Mutating an antibody Fv against a Pseudonocardiaceae cold-shock protein

The target was a cold-shock protein from Pseudonocardiaceae: MSTPPEQIPEHAAEQATVYRVADDGSVTVLRDDGLLVDADAAAVAEGGWRLLRPGQRVAVHRDGHGRVTAVRPPAG

The starting Fv, with its heavy (HC) and light (LC) chains each numbered sequentially, was: VH: EVKLVESGGGLGQPGGSLRLSCATSGFTLNNYVMNWARQPPGKALEWLGFIMNTESSTTTEYSASVKGRFTISRDNSQGILYLQMNTLRAEDSATYYCARLGGLHLAYWGQGTSVTVSS VL: DVLMTQTPLSLPVSLGDQASISCRFSQSLLHKNSIILLEWYLQKSGQSPKLLIYKASDRFSGVPDRFSGSGSGTDFTLKISRVEAEDLGVYYCFQQSFYPYTFGGGTKLEIK

This is the structural model for those sequences.
Amino acid sequence: MSTPPEQIPEHAAEQATVYRVADDGSVTVLRDDGLLVDADAAAVAEGGWRLLRPGQRVAVHRDGHGRVTAVRPPAG
Amino acid sequence: EVKLVESGGGLGQPGGSLRLSCATSGFTLNNYVMNWARQPPGKALEWLGFIMNTESSTTTEYSASVKGRFTISRDNSQGILYLQMNTLRAEDSATYYCARLGGLHLAYWGQGTSVTVSS
Amino acid sequence: DVLMTQTPLSLPVSLGDQASISCRFSQSLLHKNSIILLEWYLQKSGQSPKLLIYKASDRFSGVPDRFSGSGSGTDFTLKISRVEAEDLGVYYCFQQSFYPYTFGGGTKLEIK
């Protein structure tokens, strides 16, 4: 049974490494495939980080429209 | 083959300006974090800053030593990275390098261009 | 602010000696589920830096296995098991774990 084409499930978490933490609480991460992704402060806050700094391994979550919604600790 | 070539160095005056270029080839410049570093004669390497593009923004960052005086920019269609150096000081005398970040490390460096700011 | 100290400033050796270079920090580069963003570079006279080691211990492509990196917290070491003439030059550690990104002060590996 195929998934309906117009409904895209939330993408499986993208594995990445924090490259830059900005003063406003936003971050830029480098995905394992080499692409740079911004996450705003709200998306960072969803991960519950005490201190987020370059080198942190993270999972990037997006909504059905591709917007970054969370940067969380990686599963496992 | 990844290649980086700096140019535009030379003599500068205190308070003056110079613009350095880094010609790139063998990769799509827009996809990579690009860095500038310098080395005064007989001294240690110093990181100066970077420029990166993401899906949503262009971001630059600078070391405290050059923030507000130097600007990193690039022309992705020509594959050229720039360092605009304003308000030059004698302490800015150095060899300047561009470097490409890959896999969170700086594996590719240019050969450098020399800047001398007269005292 | 994180303090970064590279030692020694000068390391005189004979060819074939083991050499050891240290990079130390006032705060740990390691935290849970992180990559240690610590690199070692060699700069030979008149040349640009060459990457040797990244992630504290991973050798970059083409780097001989006589080079090894270790450390996981505040103290990091580059070792050269048997120094060859081509290894002479100035070594730098570089960190990207704390903003702003910084190079160590350098270690000149030279013949005594």

Every structure and outcome here came from prediction, not from measurement.

Round 1 introduced HC p.Leu104Thr / LC p.Asn33Leu / LC p.Ser34His and scored below the parent sequence. HC Leu104 had rested against target Thr17, Tyr19 and Leu30, while LC Asn33 had hydrogen-bonded through its backbone to target Gln56 and Arg57, which LC Ser34 only grazed. The variant could not be placed reliably. Smaller, more polar threonine may have covered the leucine's patch poorly, but its effect was not isolated.

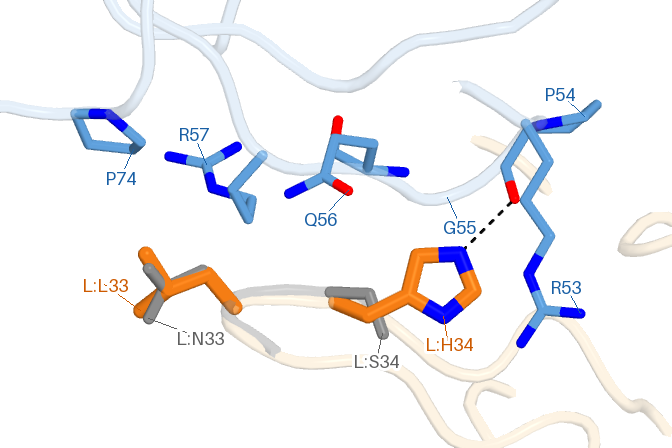
LC p.Asn33Leu / LC p.Ser34His are shown near target Gly55, Gln56 and Arg57, with old side chains gray, new ones orange and target residues blue. Here and below, any dashes link polar atoms that lie close in one sampled model; only those that persist from model to model count as bonds in the text.

Round 2, HC p.Asn53Ser, scored above the parent sequence and replaced it. Both side chains only brushed target Leu36. Elsewhere, HC Thr54 gained packing against target Val37 and LC Gln96 a hydrogen bond to target Tyr19, while HC Glu55 lost its salt bridge to target Arg62. The smaller serine may have helped indirectly, by letting CDR-H2 settle differently.

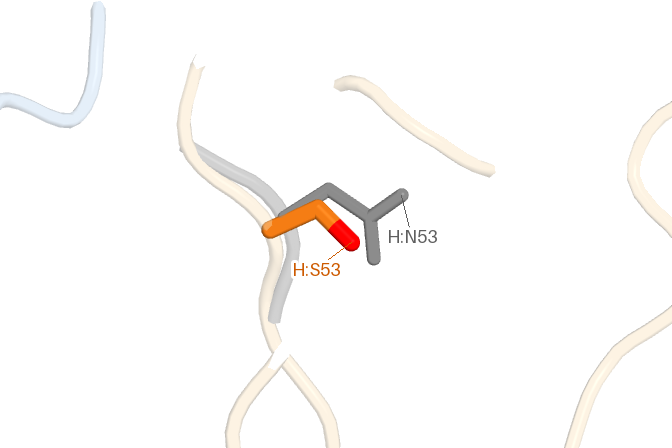
HC p.Asn53Ser is shown with no target residue close enough to draw.

In round 3, LC p.Ser28Arg / LC p.Ser34Glu / LC p.Leu37Ser / LC p.Ser97Asp scored far below the parent sequence. No dependable pose emerged. LC Leu37 had covered target Pro54 and Gly55, and all three serines had lain along the same target stretch. Losing that nonpolar cover while adding three charges was a plausible cause.

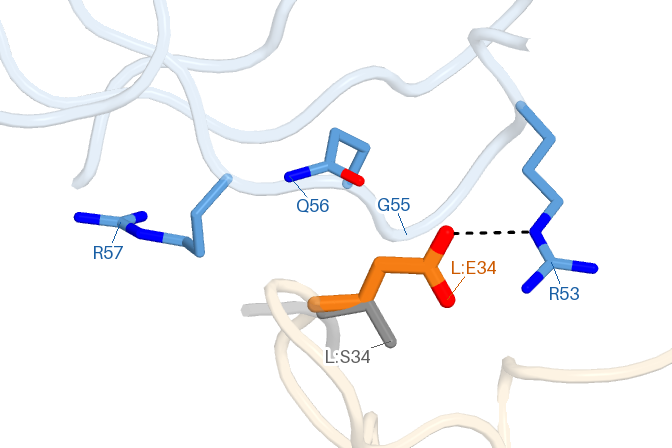
LC p.Ser34Glu appears beside target Arg53, Gly55, Gln56 and Arg57.

Round 4 combined HC p.Met52Phe / LC p.Leu30Ser / LC p.Gln96Ser and scored far below the parent sequence. HC Met52 had packed against target Tyr19, Arg20, Thr28 and Leu36, LC Leu30 had skimmed target Arg53, and LC Gln96 had hydrogen-bonded to target Tyr19. The new complex was too uncertain to show which change mattered.

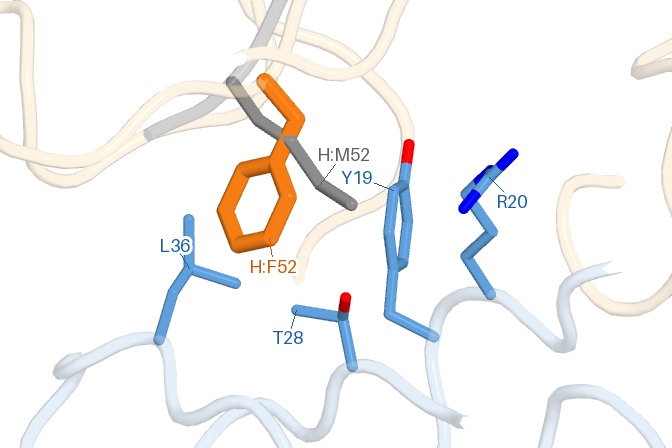
HC p.Met52Phe is overlaid on the earlier pose near target Tyr19, Arg20, Thr28 and Leu36.

With HC p.Thr59Leu / LC p.Leu30Tyr / LC p.Phe98Pro, round 5 scored far below the parent sequence. HC Thr59 had leaned on target Arg20, and LC Phe98 on target Arg53, where LC Leu30 made only slight contact. Proline removed an aromatic face suited to arginine and may have bent CDR-L3, though there was no reliable pose to confirm this.

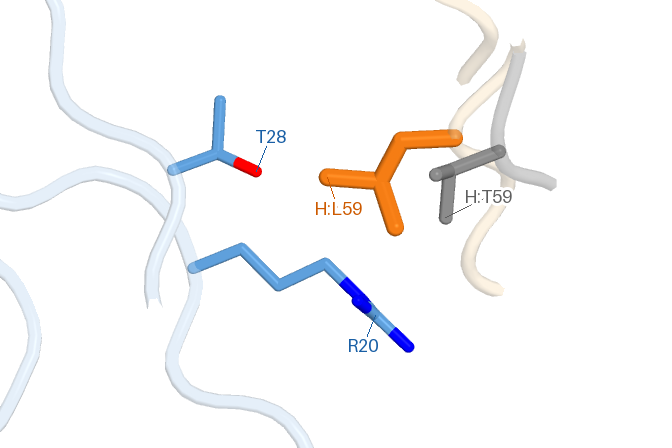
HC p.Thr59Leu is overlaid on the earlier pose near target Arg20 and Thr28.

The single mutation of round 6, HC p.Tyr32His, scored far below the parent sequence. Neither residue contacted the target steadily, yet the pose shifted. HC Val33 and Thr54 lost their packing against target Leu36 and Val37, respectively, and LC His31 lost its hydrogen bond to target Gln56. The tyrosine may therefore have supported the binding loops from within the antibody.

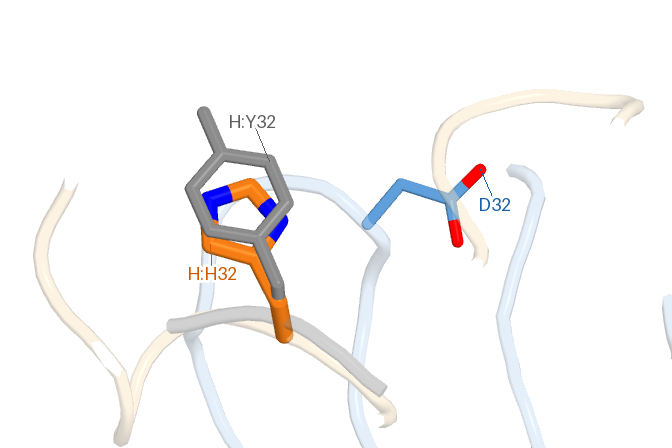
HC p.Tyr32His is shown near target Asp32, with the old binder laid onto the new pose.

Round 7 brought HC p.Thr54Gly / LC p.Leu29Glu / LC p.Leu37Asn / LC p.Tyr101Trp, which scored far below the parent sequence. Glycine removed a side chain from the position that had packed along target Leu36 to Asp38 and hydrogen-bonded to Asp38. Asparagine replaced the nonpolar cover of target Pro54 and Gly55. Hydrogen bonds from the LC Leu29 backbone to target Arg53 and from LC Tyr101 to the target Tyr19 backbone were also at risk, but no trustworthy pose revealed their fate.

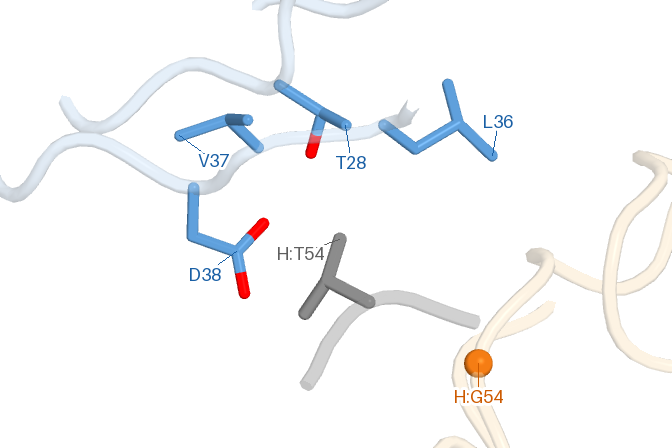
HC p.Thr54Gly is overlaid on the earlier pose near target Leu36, Val37 and Asp38.

In round 8, HC p.Leu101Asn / LC p.His31Phe / LC p.Gln96Ser scored above the parent sequence and was carried forward. HC Asn101 replaced packing against target Tyr19 with a hydrogen bond, as LC Ser96 gave up the glutamine's bond to that residue. LC Phe31 traded histidine's hydrogen bonds for broader packing across target Arg53, Gly55 and Gln56, and LC Ser97 gained a bond to that arginine. HC Val33 lost its packing against target Leu36, and LC Tyr101 its bond to the target Tyr19 backbone. Because round 4 had also included LC p.Gln96Ser, context seemed important: here asparagine may have taken over the glutamine's role.

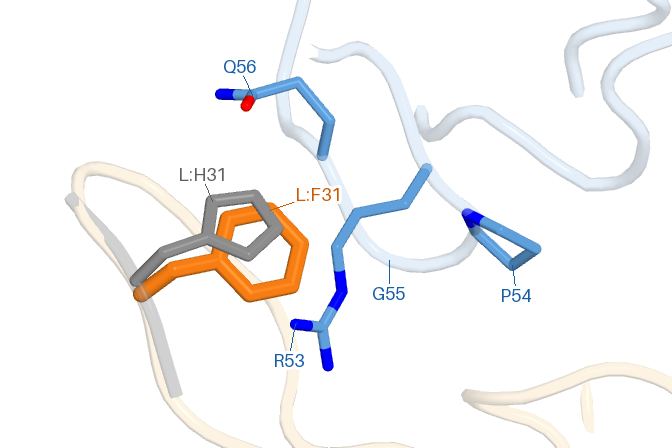
LC p.His31Phe is shown with target Arg53, Pro54, Gly55 and Gln56.

Round 9 tested HC p.Met52Phe alone, which scored about level with the parent sequence and was not kept. The ring preserved contacts with target Tyr19, Arg20 and Thr28 and added Leu36. Either large nonpolar side chain apparently suited this strand surface, so this mutation alone was unlikely to explain round 4.

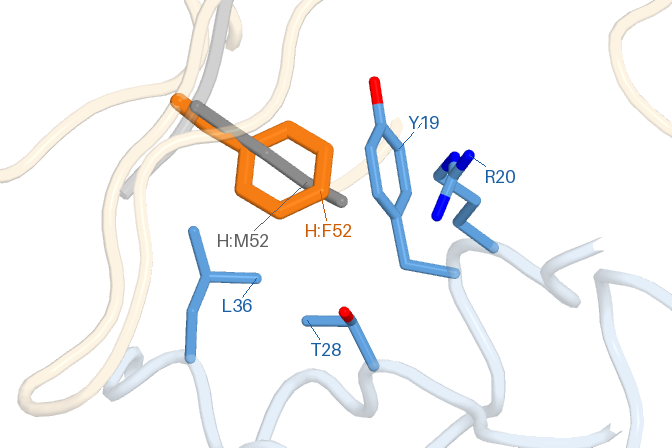
HC p.Met52Phe appears with target Tyr19, Arg20, Thr28 and Leu36.

LC p.Lys32Glu, in round 10, scored much the same as the parent sequence, which stayed in place. Both residues hydrogen-bonded to target Gln56 through their backbone, probably explaining why reversing the side chain's charge mattered so little.

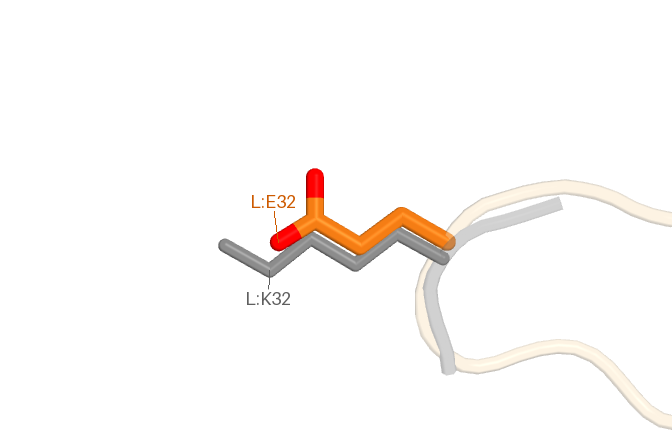
LC p.Lys32Glu is shown with no target residue within drawing range.

Round 11 made HC p.Phe50Tyr / LC p.Leu29Arg / LC p.Ser34Asn / LC p.Ser97Arg and scored far below the parent sequence. LC Asn34 gained packing against target Gly55 and hydrogen bonds to Gln56. LC Arg97 exchanged a hydrogen bond to target Arg53 for packing there and a bond to the Pro54 backbone. However, HC Tyr50 and Glu61 no longer packed against target Arg20, LC Ser28 lost its bond to target Arg53, and LC Arg29 made no steady contact. Disturbance around these two target arginines may have outweighed the new bonds.

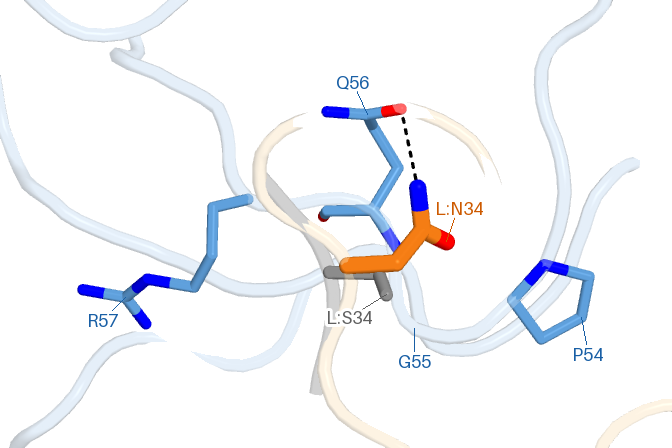
LC p.Ser34Asn is shown beside target Pro54, Gly55, Gln56 and Arg57.

In round 12, HC p.His105Gln scored roughly even with the parent sequence and was set aside. Neither side chain engaged the target steadily, suggesting that this CDR-H3 position could accept another polar residue.

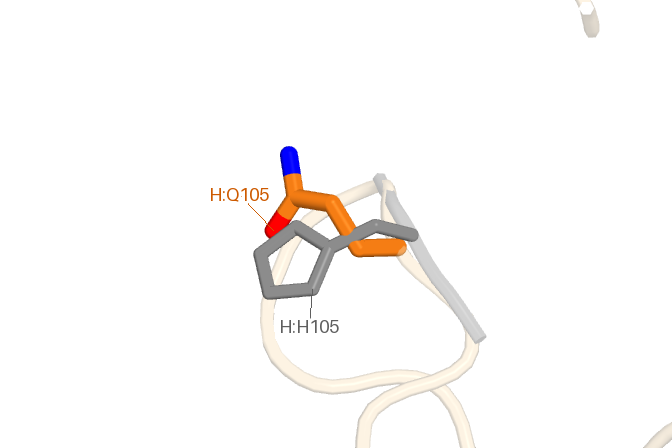
HC p.His105Gln is shown with no target residue near enough to include.

Round 13, HC p.Thr59Glu / HC p.Asn101Ala / LC p.Ser96Tyr, scored far below the parent sequence. HC Glu59 turned packing against target Arg20 into a salt bridge, and LC Tyr96 reached target Tyr19, but HC Ala101 could not keep the hydrogen bond to that tyrosine. HC Thr54 also lost its packing against target Leu36 and Val37, and HC Ser57 its bond to target Asp38. The new charge pair apparently could not offset these losses.

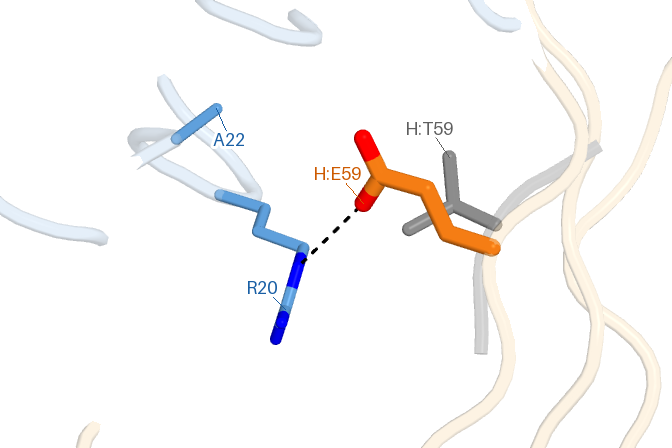
HC p.Thr59Glu appears near target Arg20 and Ala22.

The mutations of round 14, HC p.Thr28Met / HC p.Ser57His / HC p.Asn101Val / LC p.Phe98Gln, scored far below the parent sequence. HC Thr28 had made no steady contact, but HC Ser57 and Asn101 had hydrogen-bonded to target Asp38 and Tyr19, respectively, and LC Phe98 had lain against target Arg53. Altering these separate contact sites together may explain why no convincing pose formed.

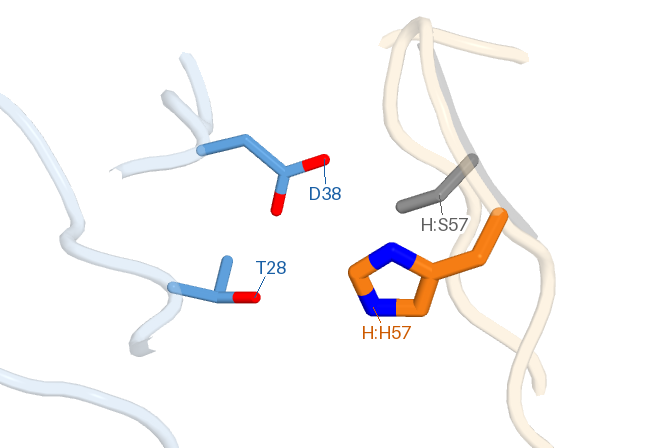
HC p.Ser57His is shown near target Thr28 and Asp38.

Round 15 introduced only HC p.Ser57Tyr and scored far below the parent sequence. Tyrosine still hydrogen-bonded to target Asp38 and also packed against it, while HC Thr54 lost its packing against target Val37. The bulky ring may have displaced CDR-H2, although these modest changes did not fully explain so large a drop.

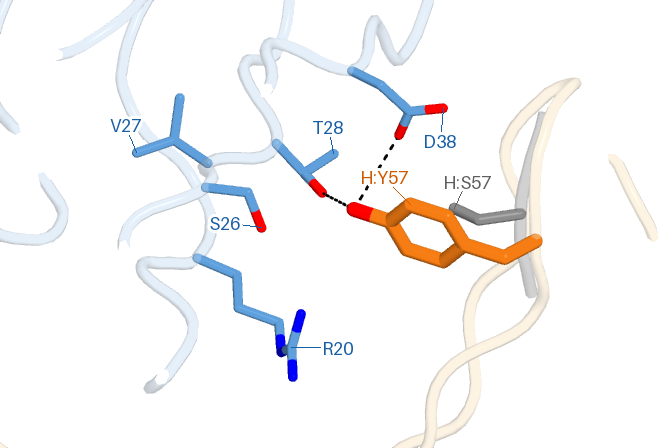
HC p.Ser57Tyr appears with target Arg20, Thr28 and Asp38.

With HC p.Asn31Lys / HC p.Met52Phe / HC p.Leu106Ile / LC p.Lys32Glu, round 16 scored above the parent sequence and took its place. HC Phe52 again added packing against target Leu36, LC Glu32 kept the backbone bond to target Gln56, and LC Ile35 gained packing against target Gly55. HC Lys31 lost asparagine's glancing contact with target Leu36, and HC Ile106, like the leucine, had no steady contact. Since HC p.Met52Phe and LC p.Lys32Glu had each been neutral alone, the gain presumably came from the other mutations or from the combination.

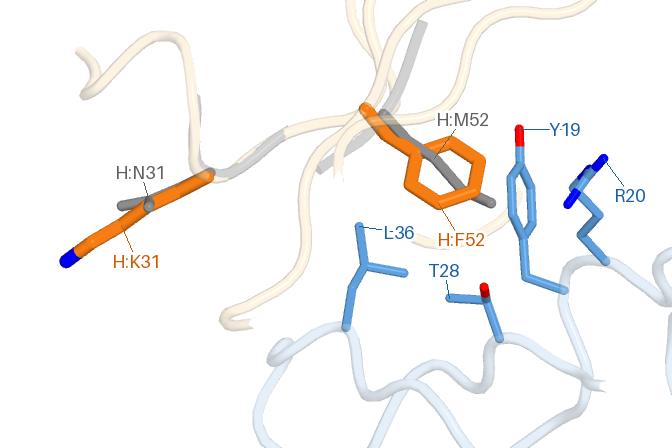
HC p.Asn31Lys / HC p.Met52Phe are shown with target Tyr19, Arg20, Thr28 and Leu36.

Round 17 combined HC p.Ser53Arg / HC p.Gly103Pro / LC p.Phe31Trp / LC p.Ser34Leu and scored below the parent sequence. Both HC positions stayed at the fringe of the interface, while HC Glu55 gained contacts including a salt bridge to target Arg62. LC Leu34 now packed against target Arg53, Gly55 and Gln56, but LC Trp31 lost phenylalanine's packing, LC Ser97 its bond to target Arg53, and HC Glu61 its packing against target Arg20. Two enlarged side chains may have crowded CDR-L1.

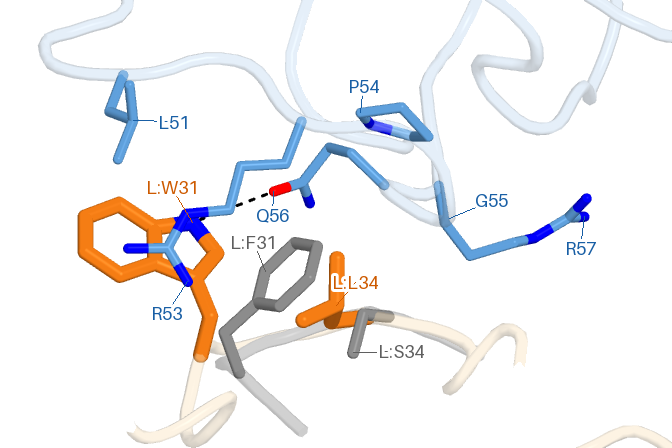
LC p.Phe31Trp / LC p.Ser34Leu are shown near target Leu51, Arg53, Gly55 and Gln56.

The best design came from round 16 and scored far above the starting Fv, with a confidently predicted interface. It carried HC p.Asn31Lys / HC p.Met52Phe / HC p.Asn53Ser / HC p.Leu101Asn / HC p.Leu106Ile / LC p.His31Phe / LC p.Lys32Glu / LC p.Gln96Ser.

Its sequence was: VH: EVKLVESGGGLGQPGGSLRLSCATSGFTLNKYVMNWARQPPGKALEWLGFIFSTESSTTTEYSASVKGRFTISRDNSQGILYLQMNTLRAEDSATYYCARNGGLHIAYWGQGTSVTVSS VL: DVLMTQTPLSLPVSLGDQASISCRFSQSLLFENSIILLEWYLQKSGQSPKLLIYKASDRFSGVPDRFSGSGSGTDFTLKISRVEAEDLGVYYCFQSSFYPYTFGGGTKLEIK

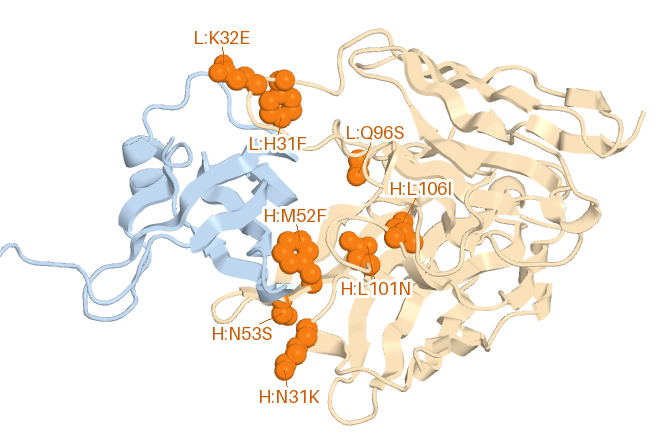
The whole final complex is shown with the target pale blue, the binder pale orange and side chains that differ from the start as orange spheres.

On the target's strands, the predictions favored nonpolar packing around Tyr19, supplied by HC Val33, Phe50, Leu104 and phenylalanine or methionine at HC position 52. The best design also held target Arg20 with HC Phe50, Phe52, Thr59 and a salt bridge from HC Glu61, and met target Asp38 with the small hydroxyl-bearing HC Thr54, Ser56 and Ser57. Along target Arg53 to Arg57, the favored arrangement combined phenylalanines at LC positions 31 and 98, aliphatic LC Ile35 and Leu37, a hydrogen bond from LC Ser97 and backbone bonds from CDR-L1.

The clearest changes to avoid, each tested alone, were a bulky tyrosine at HC position 57 and histidine in place of HC Tyr32. The predictions also disfavored every variant that enlarged LC Ser34, made LC Leu37 polar or replaced LC Phe98, although those always came with other mutations. Overall, they favored preserving the fit at both target patches over adding a salt bridge or hydrogen bond at the expense of existing contacts.